Mutations in a minibinder against bacterial arsenate reductase

The binder covered a surface of arsenate reductase where a basic patch of lysine and arginine lay beside a more hydrophobic stretch of proline, leucine and isoleucine. The binder was an 87-residue miniprotein that met this surface with two helices and nearby loops. All structures and effects described here were computationally predicted and assessed at the interface, not measured.

Target sequence: MTQATIYHNPRCSKSRKTLQILQDQGISIHEIRYLETPPTRDELGALCQAMAIEPQQLIRTGESLFKELGLSITDPKSRIEWLSILVDNPKLIERPIVRVCEQVVIGRPPEKVLSIL

Starting binder: PEPPYYSRPKNAAQRRFLRVADRQYDRHYGKVPEGSAALELGDRLYAELVYIFFTARSEEEALRRFERLARREGSPFVRALVAALRQ

Each variant was built on the running best, initially the starting binder, and compared with it. Mutations always refer to the binder.

Variant 1. Arg8Gln merited a look because it impaired predicted binding. The loop arginine had only grazed target Thr2, Gln25 and Leu117, and the variant could not be placed reliably on the target. Such faint contacts did not explain the loss.

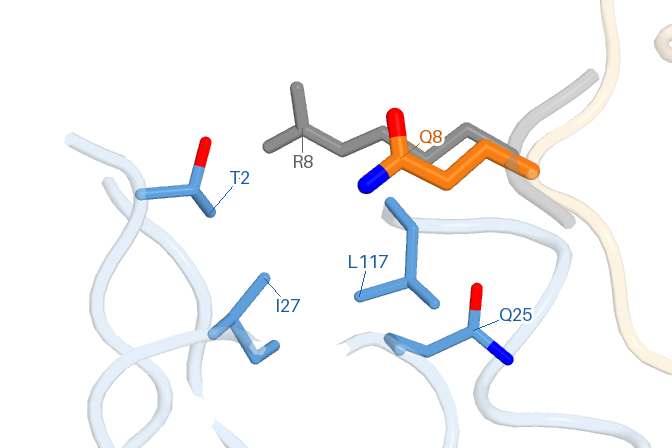
Arg8Gln near target Thr2, Gln25, Ile27 and Leu117, with the old side chain in gray, the new one in orange and target residues in blue. Throughout, dashed lines are the polar contacts of just the one model drawn; only those that persist from model to model count as bonds in the text.

Variant 2. In silico, the Leu18Met variant's affinity declined sharply relative to the running best. Leu18, in the first helix, had rested against target Leu114 and Ser115, whereas methionine gave no dependable model of the complex. Both are hydrophobic, so the compact, branched shape of leucine may have mattered.

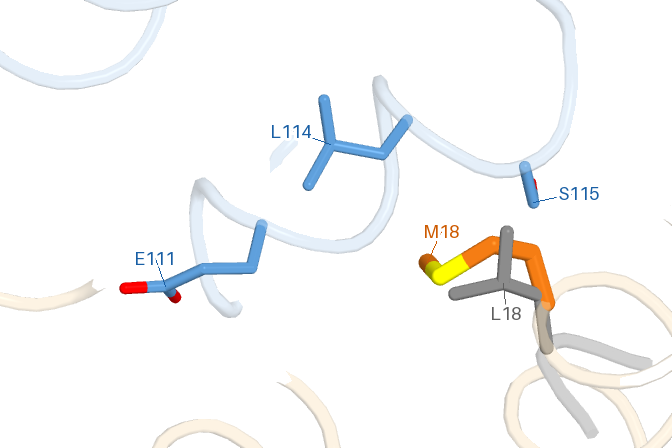
Leu18Met beside target Glu111, Leu114 and Ser115.

Variant 3. Introducing Tyr6Leu with Asp26Pro gave a steep decline in predicted binding. The loop residue Tyr6 had lain against target Ile21, Glu111 and Leu114, hydrogen bonding to Glu111 and, through a backbone contact, to Gln25. Asp26, in the first helix, had formed a salt bridge with target Lys112. Leucine lacks the ring and hydroxyl, and proline removes the charge and can disrupt a helix, so either could have accounted for the uncertain docking that followed.

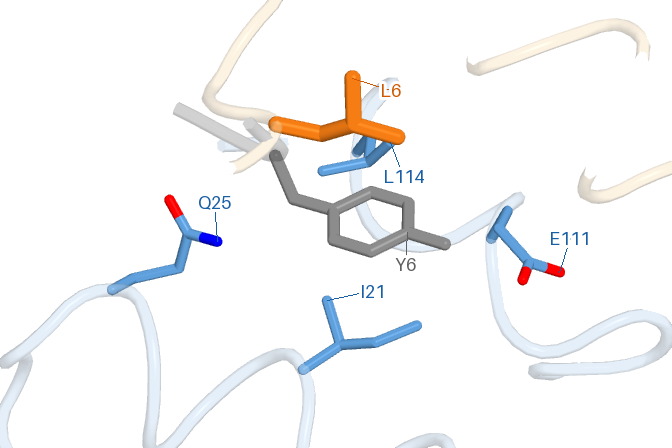
Tyr6Leu among target Ile21, Gln25, Glu111 and Leu114.

Variant 4. When Glu34Tyr was introduced, modelled binding weakened. This loop glutamate had formed a salt bridge with target Arg108, and no clear binding mode emerged with tyrosine. A neutral ring was probably a poor substitute for a negative charge beside arginine.

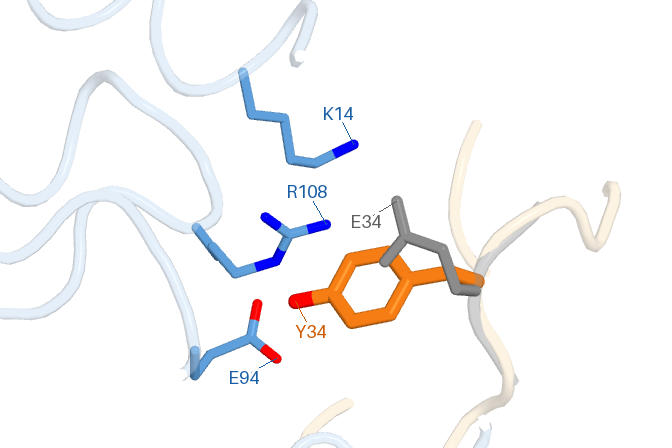
Glu34Tyr near target Lys14, Glu94 and Arg108, with the variant laid onto the earlier design's pose.

Variant 5. Asp43Asn was of interest because it greatly impaired predicted binding. Asp43, in the second helix, had paired with target Lys14 and packed against Pro109; with asparagine, the binder's position was unresolved. Since asparagine keeps nearly the same shape, the missing charge was the likely cause.

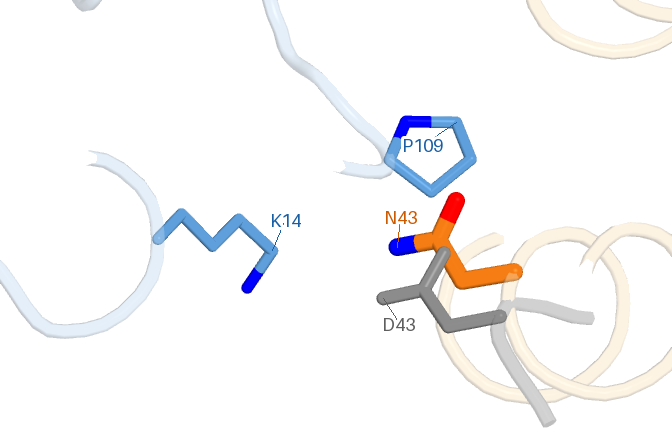
Asp43Asn beside target Lys14 and Pro109.

Variant 6. The Tyr46Ile variant's computed affinity improved over the running best. In the second helix, Tyr46 had contacted target Pro109 and Glu111. Isoleucine kept only Pro109, while binder Val50 gained contact with Glu111. The binder also lost the contacts of Leu18 with target Ser115 and of Tyr25 and Asp26 with target Lys112. The smaller side chain may have let the helix settle better against the proline, although the contacts alone did not explain the gain. Tyr46Ile was carried forward.

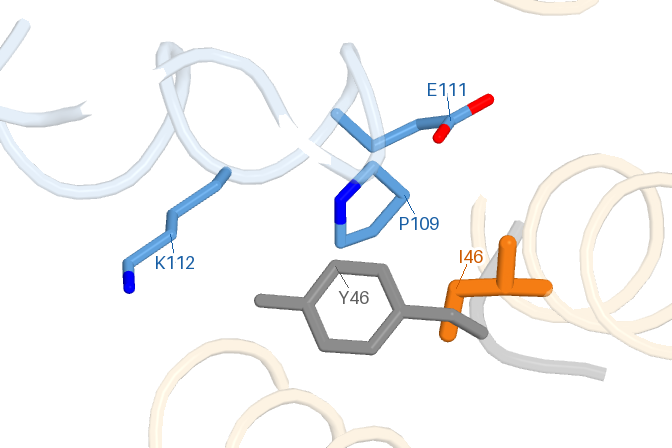
Tyr46Ile beside target Pro109, Glu111 and Lys112.

Variant 7. Introducing Glu34Arg produced a large drop in predicted binding. The salt bridge to target Arg108 gave way to a complex that could not be modelled with confidence. Arginine presumably faced repulsion from the basic patch, and together with the tyrosine result this suggested a need for an acid here.

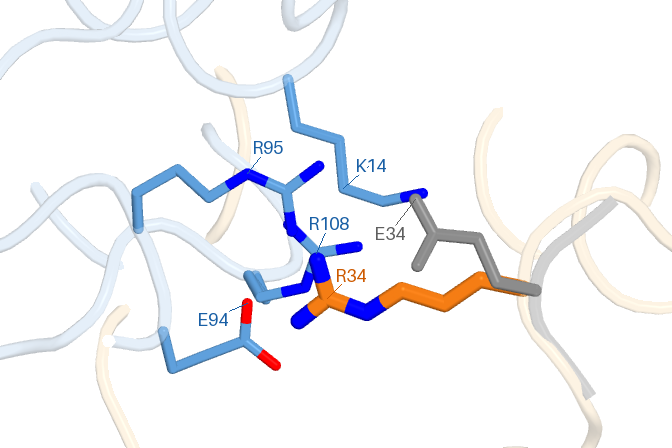
Glu34Arg near target Lys14, Glu94, Arg95 and Arg108, with the variant laid onto the earlier design's pose.

Variant 8. With Pro3Leu and Leu39Glu introduced together, modelled binding strengthened greatly. Position 3, in the N-terminal loop, made no consistent contact before or after. In the second helix, Leu39 had just brushed target Lys14, whereas glutamate lay against it and formed salt bridges with both Lys14 and Arg108. Binder Glu34 also gained a salt bridge with target Arg60. Better charge complementarity was a plausible explanation, but neither mutation was tested alone. Both were carried forward.

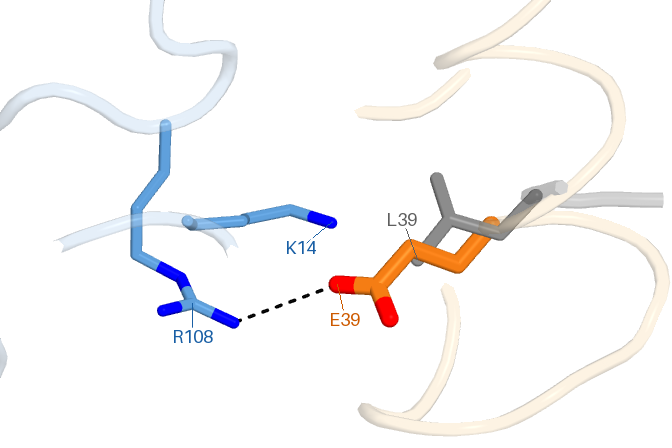
Leu39Glu beside target Lys14 and Arg108.

Variant 9. The pair Tyr25Val and Val50Gln deserved attention because it severely impaired predicted binding. Tyr25, in the first helix, had rested on target Pro109, and Val50 against target Glu111. The variant had no reliable placement. Losing a ring that suited the proline, or putting a longer polar side chain at position 50, could each have contributed.

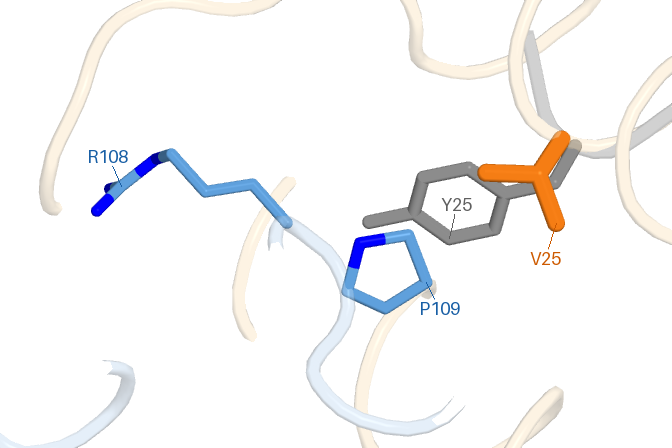
Tyr25Val near target Arg108 and Pro109, with the variant laid onto the earlier design's pose.

Variant 10. In silico, the affinity of the Glu2Asp and Arg8Ser variant declined relative to the running best. Neither acid at loop position 2 engaged the target consistently. Arg8 by then had a backbone hydrogen bond with target Gln25 and packed against Leu117, and serine preserved both. The contacts therefore left the decline unexplained.

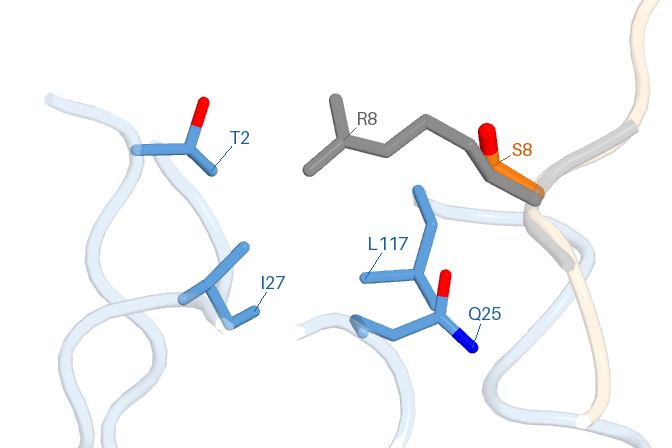
Arg8Ser near target Thr2, Gln25, Ile27 and Leu117.

Variant 11. Introducing Pro9Leu with Glu39Phe brought a pronounced fall in predicted binding, and no convincing arrangement of the complex. The loop residue Pro9 had only skimmed target Leu114 and Leu117, while Glu39 had bridged target Lys14 and Arg108. Phenylalanine cannot form those salt bridges, but replacing the proline may also have been costly.

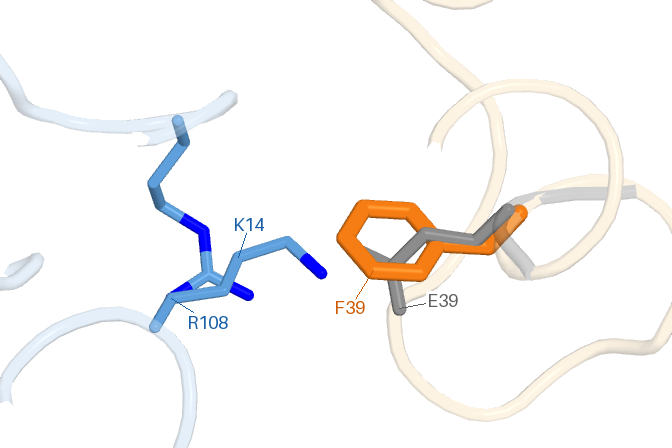
Glu39Phe near target Lys14 and Arg108, with the variant laid onto the earlier design's pose.

Variant 12. When Pro9Val and Leu18Thr were introduced, modelled binding weakened considerably. Pro9 had lightly touched target Leu114 and Leu117, and Leu18 had packed against Leu114; the variant's docking was uncertain. Threonine, like methionine, may have failed to reproduce leucine's fit, though its effect could not be separated from that of Pro9Val.

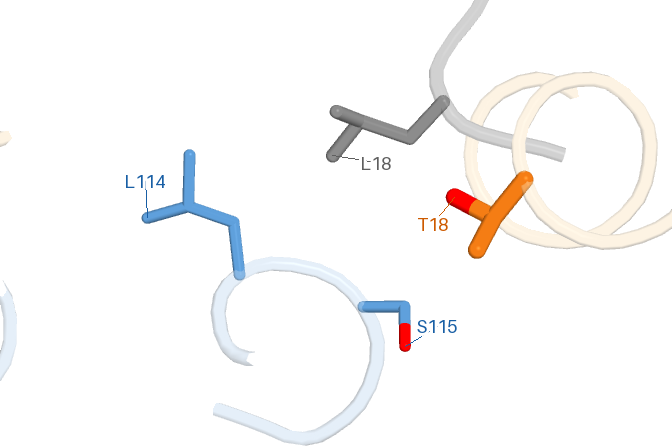
Leu18Thr beside target Leu114 and Ser115.

Variant 13. Pro9Trp merited a look because it strongly impaired predicted binding. Where proline had grazed target Leu114 and Leu117, tryptophan packed against Leu117, but the binder shifted and its Arg8 lost the backbone hydrogen bond with target Gln25. All three replacements of Pro9 occurred in much poorer variants, suggesting that its rigid ring helped to shape the loop.

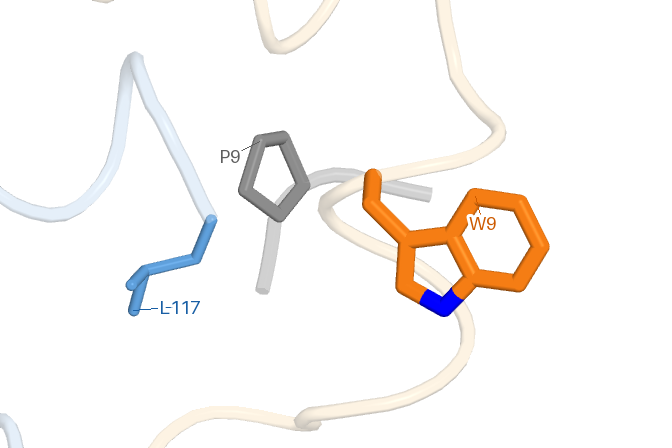
Pro9Trp beside target Leu117, with the old binder laid onto the new pose.

Variant 14. The computed affinity of the Tyr6Phe and Tyr25Gln variant fell far below that of the running best. In that design's model, binder Tyr6 only brushed target Asp24 and Gln25, and binder Tyr25 lay on target Pro109. No trustworthy pose remained after mutation. The loss of the hydroxyl at position 6 or the ring at position 25 might have been responsible.

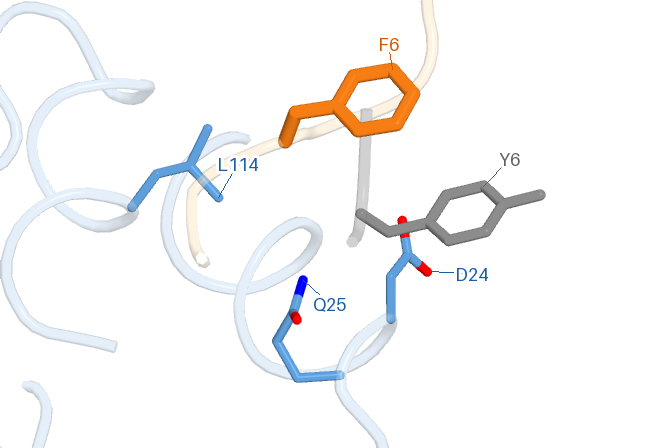
Tyr6Phe near target Asp24, Gln25 and Leu114, with the variant laid onto the earlier design's pose.

Variant 15. Introducing Asp43Tyr gave a steep decline in predicted binding. Aspartate had formed a salt bridge with target Lys14, and tyrosine left the binder without a well-defined position. A small and a large neutral replacement had now fared similarly, again pointing to charge.

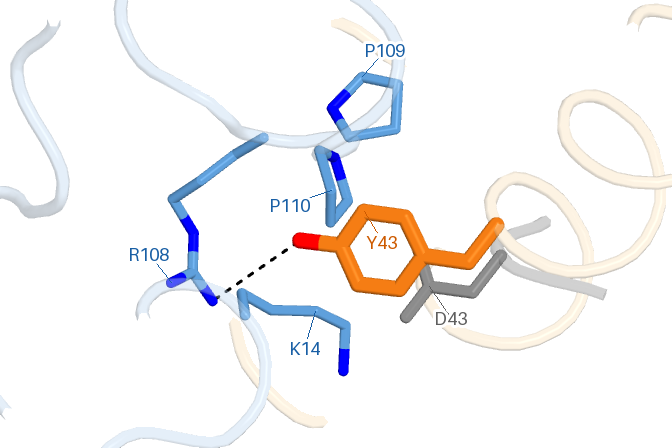
Asp43Tyr among target Lys14, Arg108, Pro109 and Pro110.

Variant 16. When Asp22Phe was introduced, modelled binding improved greatly. Asp22, in the first helix, had packed against target Lys112 and formed a salt bridge with it. Phenylalanine gave up the bridge but spread across target Pro109, Glu111 and Lys112. Covering the proline and the aliphatic parts of the charged side chains was apparently worth more than the ion pair. Asp22Phe was carried forward.

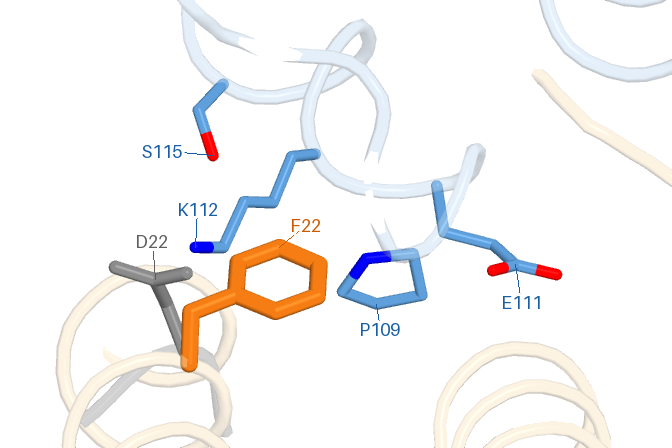
Asp22Phe among target Pro109, Glu111, Lys112 and Ser115.

Variant 17. Tyr25Phe was of interest because it left predicted binding about the same. Both rings rested on target Pro109, suggesting that the hydroxyl contributed little. The running best, with tyrosine, was retained.

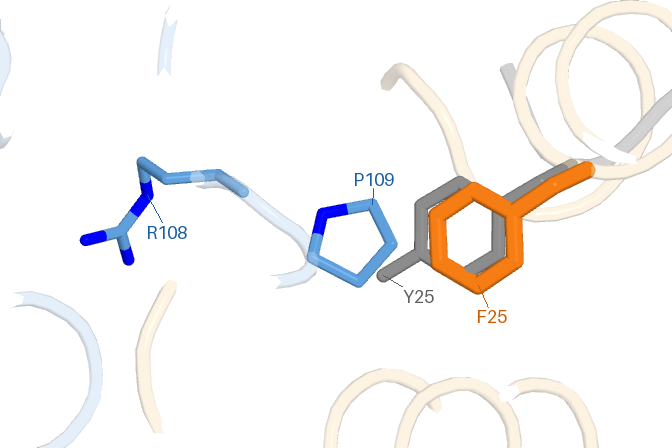
Tyr25Phe beside target Arg108 and Pro109.

The best design overall was variant 16, which carried Pro3Leu, Asp22Phe, Leu39Glu and Tyr46Ile. It was predicted to bind far better than the starting binder, and its interface was modelled with confidence.

Final binder: PELPYYSRPKNAAQRRFLRVAFRQYDRHYGKVPEGSAAEELGDRLIAELVYIFFTARSEEEALRRFERLARREGSPFVRALVAALRQ

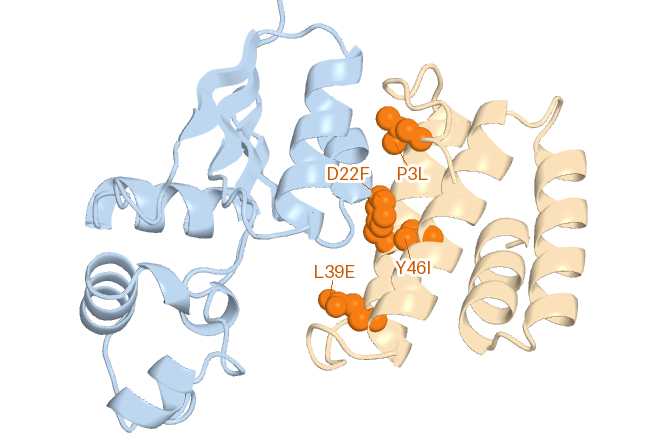
The final complex, with the target in pale blue, the binder in pale orange and side chains that differ from the start as orange spheres.

The predictions favored acids facing the target's basic patch. In the final model, binder Glu34 paired with target Arg60 and Arg95, Glu39 with Lys14 and Arg108, and Asp43 with Lys14. Around target Pro109 they favored hydrophobic packing, from phenylalanine at binder position 22, tyrosine or phenylalanine at 25 and isoleucine at 46. Nearby, binder Val50 met target Glu111, and Asp26 again paired with target Lys112.

Against target Leu114, the predictions favored keeping binder Leu18 and Pro9. Binder Tyr6 also packed there and hydrogen bonded to target Glu111, though it was never mutated alone. Binder Arg8 and Leu3 completed this edge against target Leu117 and Gln20, respectively. The predictions disfavored neutral or basic residues at 34, neutral residues at 43, and the replacements tried for Arg8, Pro9 and Leu18.